The starting design is a 71-residue minibinder that rests its second and third helices and a short stretch of strand and loop against a DUF6188 family protein from Nocardia.

Target: MPISKGSILTELEDRWILPLRGQSVMSTTRRDNVIELTTDEGCMITVDMAALLSPGHATKSDPDRRPLITWDASVVEEAVCARIISSVGFKSGTLRVKFENGWTLLARKDDATASVRFGDDSLWRQTPSGGVLD

Starting binder: NEEEELKKLKAEEDDEESKDLVEAVLKIKKNGGKYEGPDDKEYDFETVKKKIEEYAKKGNFEAIKKLLKFL

Predicted starting complex, target first:
């Protein structure tokens, strides 16, 4: 059996390191204005299509950082259907996921909704006041 | 020389949180004490230093301990 959710969760002053490292996103589903990424261990990452995607670090200075909705759907799938090397839920409400292929997904609190769950259990989600672990 | 050492440290790290902090040190030294974090907030030198010290206490962050000599 894979390691259960929360067994390798690390809390830092401003963020939680979510236990998704090493999982591979196997499929994506688009509904309404969100995309759902499903991993090989049953985790689901849901972000608003206004979330930013970048072939690099997704910083403000990155010229290719732009909303998911502005990328071709096939590019999005190739970028995010990959092994996760980092998943961070910030206490400020930002979600950042980095993939082995170099792409970064960034859902900022003011721009895009975001949540991470294992099955029906929430791991992390945005609220109006920030990110919560529940 | 210092910049090159930091770039090598970043390139050799497998841990993305450690890479974030190496990048912060690089930007602090290059931009006069300012770092723009992944939440698009601007952090000053003292804040980045405190983060590095916190991460060094929290566990297995050997690369973070090496960053202390560059502060």
């Amino acid at each position: 059996m894979p390691i259960s959710k929360g067994s390798i969760l690390t809390e830092l002053e401003d963020r939680w390191i979510l236990p998704l490292r090493g999982q591979s996103v196997m499929s994506t589903t688009r509904r309404d204005n969100v995309i759902e990424l499903t991993t090989d261990e049953g985790c689901m990452i849901t972000v608003d299509m206004a979330a930013l995607l970048s072939p690099g670090h997704a910083t403000k200075s990155d010229p290719d950082r732009r909303p998911l909705i502005t990328w071709d759907a096939s590019v999005v799938e190739e970028a995010v259907c990959a092994r996760i090397i980092s998943s961070v839920g910030f206490k400020s409400g930002t979600l950042r996921v980095k993939f082995e292929n170099g792409w970064t997904l960034l859902a900022r609190k003011d721009d895009a909704t975001a949540s991470v769950r294992f099955g029906d259990d929430s791991l992390w989600r945005q609220t109006p006041s920030g990110g919560v672990l529940d | 020389n210092e910049e090159e050492e930091l770039k090598k440290l970043k390139a050799e790290e497998d841990d993305e949180e450690s890479k974030d902090l190496v990048e912060a040190v690089l930007k602090i030294k290059k931009n006069g004490g300012k770092y723009e974090g992944p939440d698009d907030k601007e952090y000053d030198f003292e804040t980045v230093k405190k983060k590095i010290e916190e991460y060094a206490k929290k566990g297995n962050f050997e690369a973070i301990k090496k960053l202390l000599k560059f502060l």

The binder's Glu16, Glu17 and Asp20 pair with a basic patch formed by target Arg15, Arg96 and Lys98, while its Glu36 and Asp40 meet target Lys60, Arg65 and Arg108. Its third helix runs along target residues Glu11 to Asp14. All structures and binding changes here are a model's predictions, not observations.

Each variant is made from the baseline, the best design so far. Residues belong to the binder unless marked as the target's.

## Variant 1

What happens with Pro38Phe in a loop and Lys51Tyr in the third helix?

Result: The variant is predicted to bind more weakly. In the baseline, Pro38 rests on target Phe90 and Lys51 pairs with target Asp14. The aromatic rings may fit poorly, but the model cannot place this variant reliably.

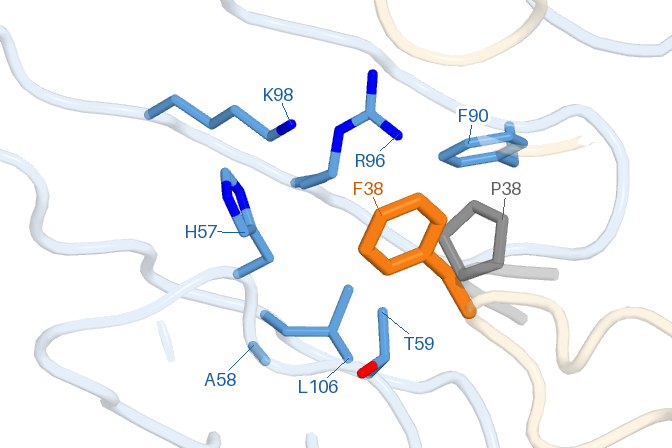
Pro38Phe near target Phe90 and Arg96, with the old side chain gray, the new one orange and target residues blue. Each close-up shows one of several predicted models, with close polar atoms joined by dashes; the text follows the consensus of the predictions, so the two can differ.

## Variant 2

What about shortening two helical side chains, with Glu17Asp and Lys58Ala?

Result: Weaker binding is predicted. Glu17 ordinarily pairs with target Arg15 and Arg96, and Lys58 hydrogen-bonds to the backbone of target Glu11. With no dependable structure for the variant, neither mutation can be singled out.

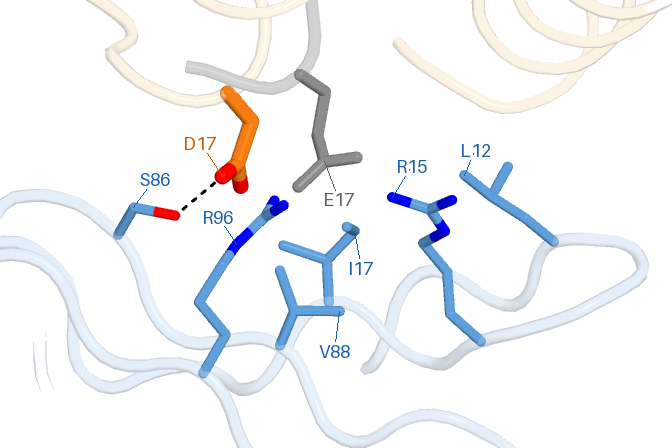
Glu17Asp near target Arg15, Ile17 and Arg96.

## Variant 3

How does the binder respond to two charge reversals, Glu17Lys and Glu54Arg?

Result: It is predicted to bind more weakly. Arg54 could complement target Glu13, but Lys17 replaces an acid that pairs with two target arginines. Repulsion there is plausible, though the binder's placement is uncertain.

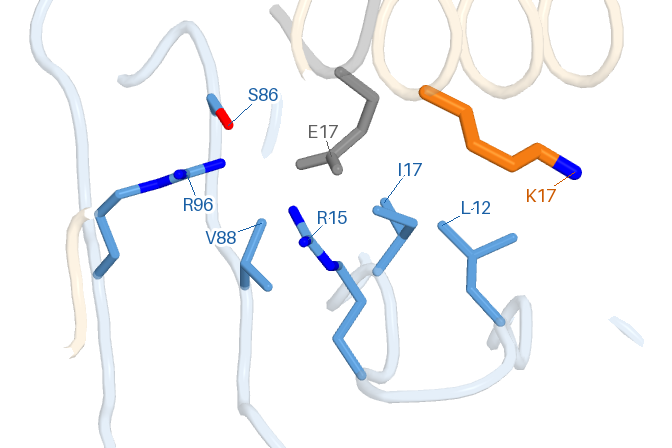
Glu17Lys near target Arg15 and Arg96.

## Variant 4

What if Lys51Thr and Glu54Gln remove two charges from the third helix?

Result: This variant is predicted to bind much more tightly and becomes the baseline. Thr51 gives up the salt bridge to target Asp14, but packs against target Leu12 and no longer holds a positive charge near target Arg15. Gln54 keeps the hydrogen bond to the backbone of target Glu13 and adds one to its side chain, since an amide can donate where a carboxylate cannot.

Relief of repulsion at both sites may explain the gain. Contacts also change elsewhere, with Asp39 now reaching target Ser92 and Thr94.

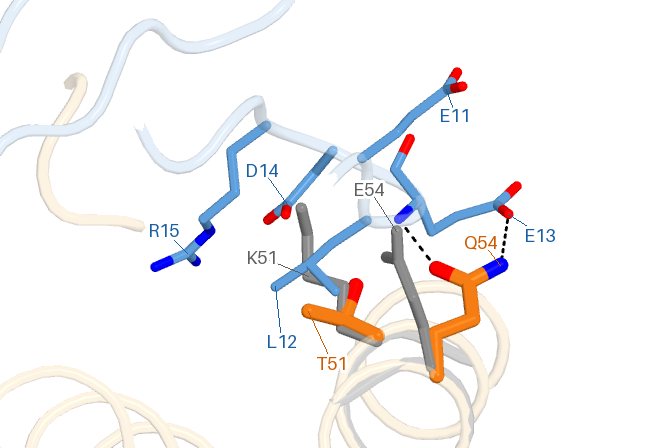
Lys51Thr and Glu54Gln near target Leu12, Glu13 and Asp14, with the old binder laid onto the new pose.

## Variant 5

What comes of removing one ring and enlarging another, with Tyr55Ala and Phe61Trp?

Result: Predicted binding is about the same, and the baseline stays. Ala55 still touches target Leu12 but loses target Ile17, which Trp61 now reaches from a loop. One hydrophobic contact may compensate for the other.

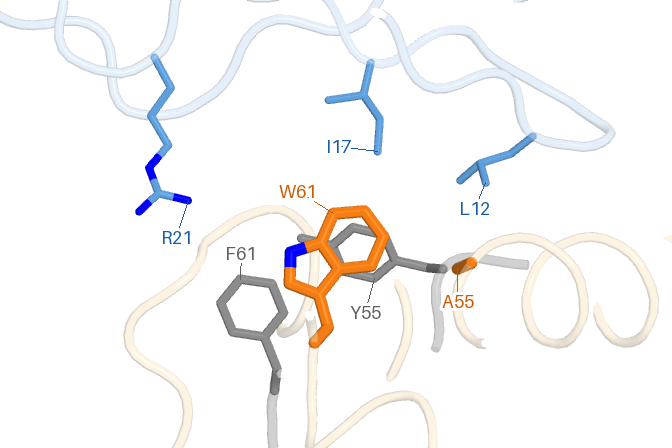
Tyr55Ala and Phe61Trp near target Leu12, Ile17 and Arg21.

## Variant 6

How does Glu17Asp fare alongside the loop mutation Gly59Tyr?

Result: The variant is predicted to bind more tightly, and both mutations join the baseline. Asp17 leaves target Ile17, keeps its bonds to target Ser86 and Arg96, and adds a salt bridge to target Arg21. Tyr59 packs against and hydrogen-bonds to target Thr10, where glycine has no lasting contact. Either could drive the gain, and the contrast with variant 2 shows how hard it is to judge one mutation from a pair.

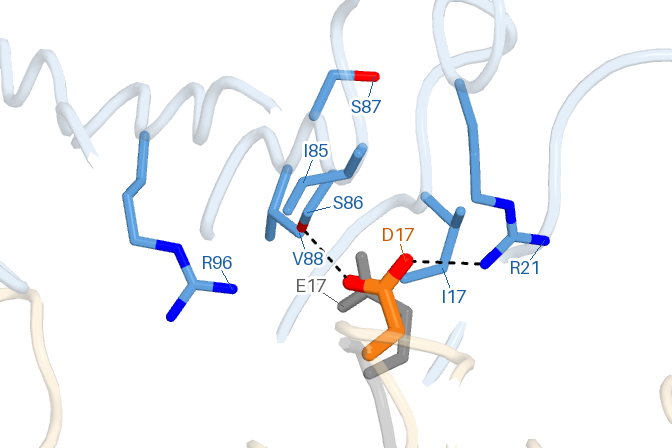
Glu17Asp near target Arg21, Ser86 and Arg96.

## Variant 7

What follows from Asp15Tyr in a loop and Tyr55Gly in the third helix?

Result: Much weaker binding is predicted. In the baseline, both Asp15 and Tyr55 bond to target Arg21, and Tyr55 also covers target Leu12 and Ile17. Neither replacement holds a contact, and the binder shifts. Glycine may also destabilize the helix.

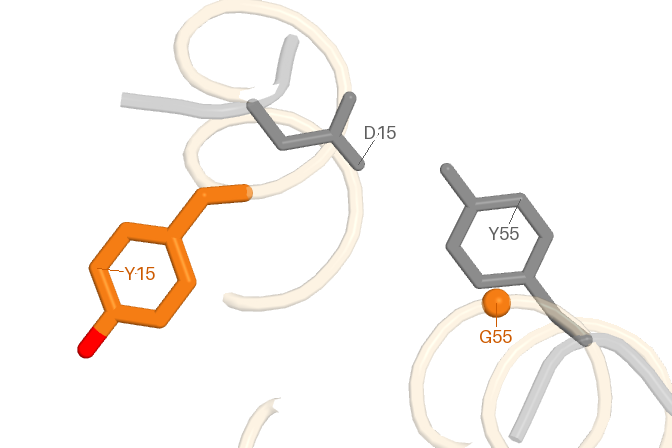
Asp15Tyr and Tyr55Gly, with the old binder laid onto the new pose.

## Variant 8

What do Asp17Lys and the strand mutation Tyr43Glu do together?

Result: The design is predicted to bind much more weakly. It has no trustworthy pose, but the old contacts suggest repulsion: lysine replaces the partner of target Arg21 and Arg96, and glutamate replaces a ring lying against target Asp14.

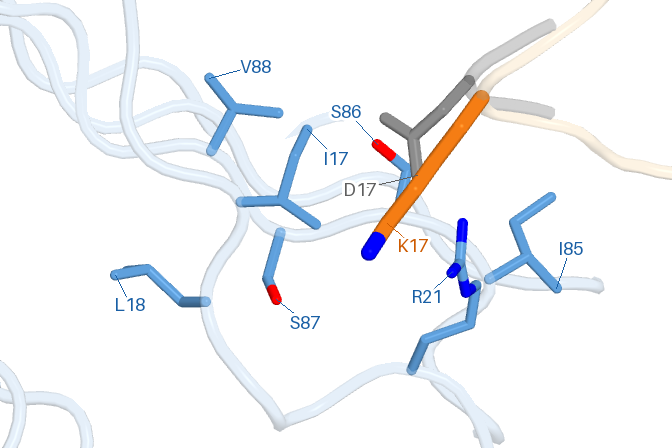
Asp17Lys near target Arg21 and Ser86, with the variant laid onto the earlier design's pose.

## Variant 9

How do Asp40Gly and Thr51Ile affect the interface?

Result: The model predicts weaker binding. Gly40 loses the strand's salt bridges to target Arg65 and Arg108. Ile51 still packs against target Leu12 and Asp14 but has no hydroxyl to bond to the latter. New salt bridges elsewhere apparently fail to compensate.

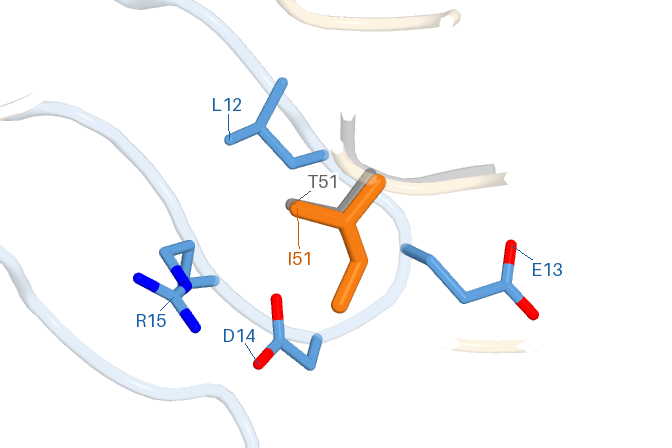
Thr51Ile near target Leu12 and Asp14.

## Variant 10

What is the effect of Glu16Asp with Asp39Thr?

Result: This variant is predicted to bind much more weakly. Asp16 keeps the same partners, target Ile85, Ser86 and Lys98. Thr39 stays against target Phe90 and Thr94 but loses the hydrogen bond to target Ser92, and the third helix sheds some packing. These modest changes do not fully explain so large a drop.

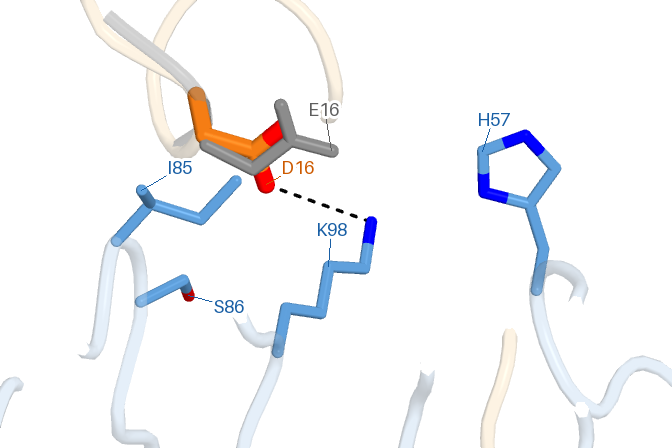
Glu16Asp near target Ile85, Ser86 and Lys98.

## Variant 11

What if Asp17Ala and Asp20Ser make the second helix less acidic?

Result: Predicted binding is much weaker. Ala17 makes no stable contact, and Ser20 trades salt bridges to target Arg15 and Arg96 for a hydrogen bond to target Lys98. Small neutral side chains seem poor substitutes for carboxylates at this basic patch.

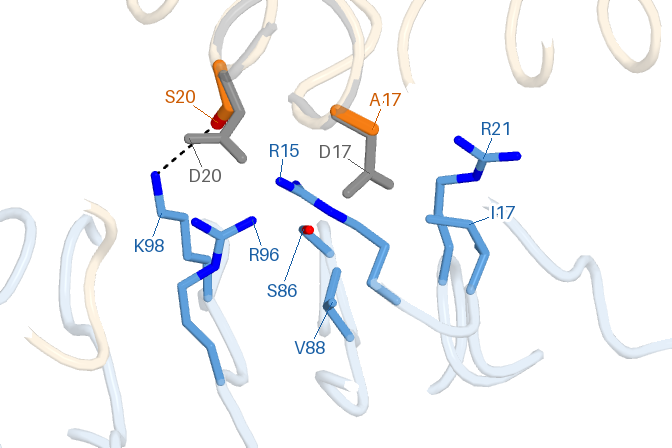
Asp17Ala and Asp20Ser near target Arg15, Arg21, Arg96 and Lys98.

## Variant 12

What happens when Asp17Glu restores the longer acid and Leu21Arg accompanies it?

Result: The binder is predicted to bind more weakly. Glu17 regains target Ile17 but loses the salt bridge to target Arg21. Where Leu21 only grazes target Arg15, the new arginine brings a like charge close to it. Both changes could contribute.

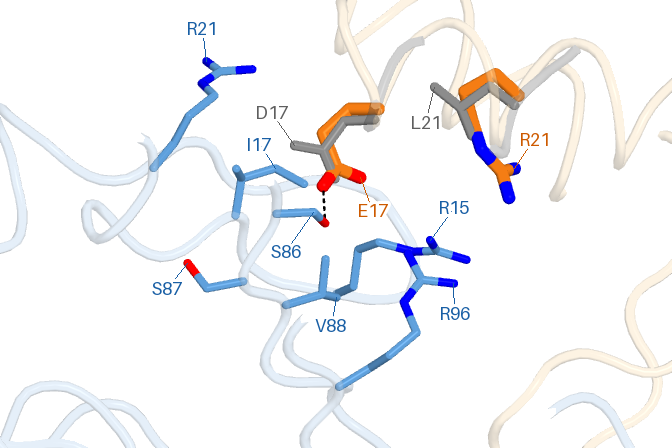
Asp17Glu and Leu21Arg near target Arg15, Ile17, Arg21 and Arg96.

## Variant 13

How does Glu36Pro, in the first strand, combine with Gln54Glu?

Result: The variant is predicted to bind much more weakly. Pro36 loses the salt bridge to target Lys60. Glu54 keeps the backbone hydrogen bond to target Glu13, but faces that side chain with a like charge instead of bonding to it. This fits the reading of variant 4, though proline may also distort the strand.

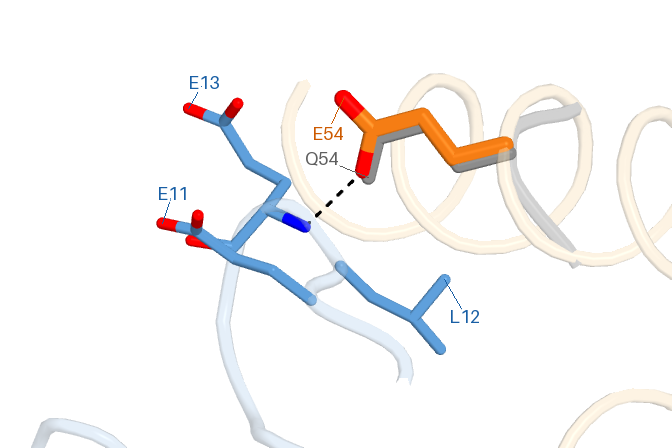
Gln54Glu near target Leu12 and Glu13.

## Variant 14

What about two loop mutations, Asp15Ile and Tyr59Arg?

Result: The prediction is much weaker binding. Ile15 cannot pair with target Arg21, and Asp17 loses its bridge to that residue too. Arg59 still touches target Thr10, without the hydrogen bond. Depriving target Arg21 of both acids is a plausible cause.

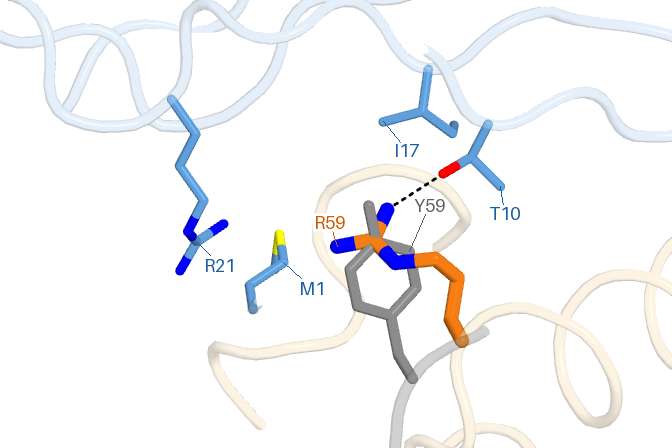
Tyr59Arg near target Thr10, Ile17 and Arg21.

## Variant 15

Where do Asp15Val and Asp17Asn leave the design?

Result: It is predicted to bind much more weakly. Val15 loses contact with target Arg21. Asn17 retains the hydrogen bond to target Ser86 but forms no salt bridges. Asparagine is close to aspartate in shape, which suggests that charge matters at one or both positions.

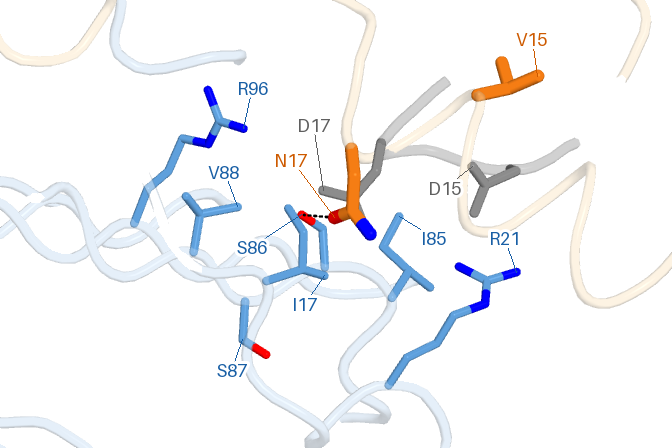
Asp15Val and Asp17Asn near target Arg21, Ser86 and Arg96.

## Variant 16

What changes with Lys41Arg in the second strand and Lys58Asp in the third helix?

Result: Binding is predicted to weaken. Arg41 makes fuller contact with target Ser92, and Asp58 touches target Thr10 as lysine does. Thr51 loses its packing against target Asp14, but the contacts offer no clear explanation.

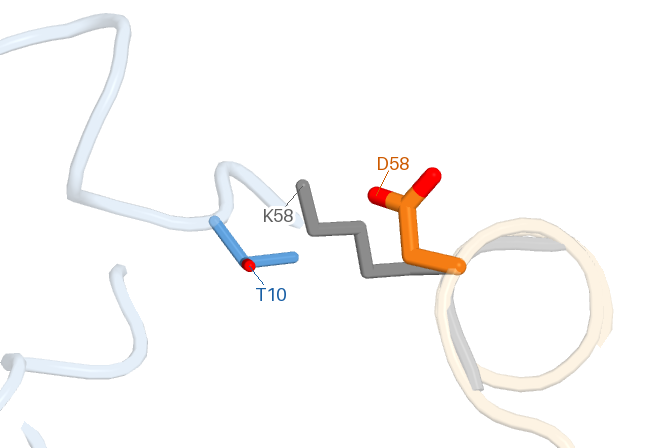
Lys58Asp beside target Thr10.

## Variant 17

How do the more hydrophobic side chains of Glu16Val and Gln54Tyr fare?

Result: This design is predicted to bind much more weakly. Val16 preserves packing but loses the salt bridge to target Lys98. Tyr54 keeps target Leu12 while giving up the hydrogen bonds to target Glu13. The missing polar contacts probably account for the drop.

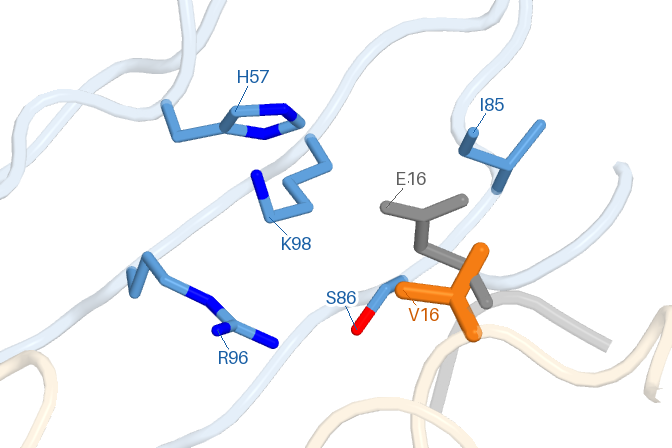
Glu16Val near target Ile85, Ser86 and Lys98.

## Variant 18

What if Glu16Tyr removes one acid while Pro38Asp adds another?

Result: Predicted binding is essentially unchanged, so the baseline stays. Tyr16 keeps the packing without the salt bridge to target Lys98. Asp38 leaves target Phe90 and pairs with target Arg96, which loses its bridge to Asp17. Gains and losses may roughly cancel.

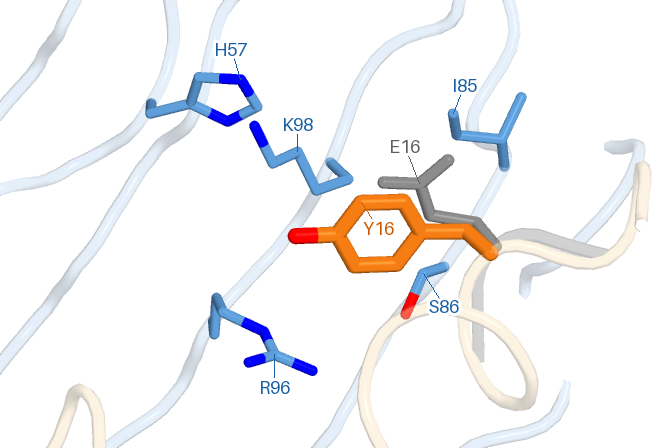
Glu16Tyr near target Ile85, Ser86 and Lys98.

## What the target wants

The best design is variant 6, which carries Glu17Asp, Lys51Thr, Glu54Gln and Gly59Tyr and is predicted to bind much more tightly than the start.

Final binder: NEEEELKKLKAEEDDEDSKDLVEAVLKIKKNGGKYEGPDDKEYDFETVKKTIEQYAKKYNFEAIKKLLKFL

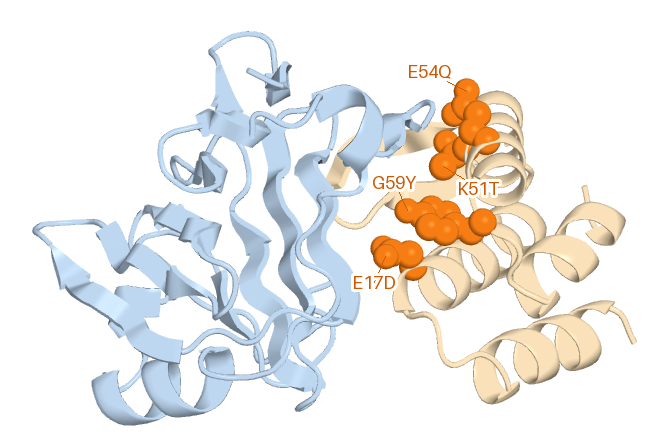
The final complex, with the target pale blue, the binder pale orange and side chains that differ from the start as orange spheres.

Because every mutation comes paired with another, single-position preferences are inferences. The predictions favor acids facing the target's basic residues: Asp15, Asp17 and Asp20 toward target Arg15, Arg21 and Arg96, and Glu36 and Asp40 toward target Lys60, Arg65 and Arg108. Glu16 and Asp39 seem worth keeping, although tyrosine at 16 is tolerated alongside Asp38.

Along target Thr10 to Asp14, the predictions favor neutral side chains that both pack and hydrogen-bond: Thr51, Gln54 and Tyr59. Target Leu12 and Ile17 appear to want hydrophobic cover, which Tyr55 supplies. The changes they disfavor are stripping acids from around target Arg21, setting like charges beside target Glu13 or Arg15, and trading the third helix's hydrogen bonds for bulk alone.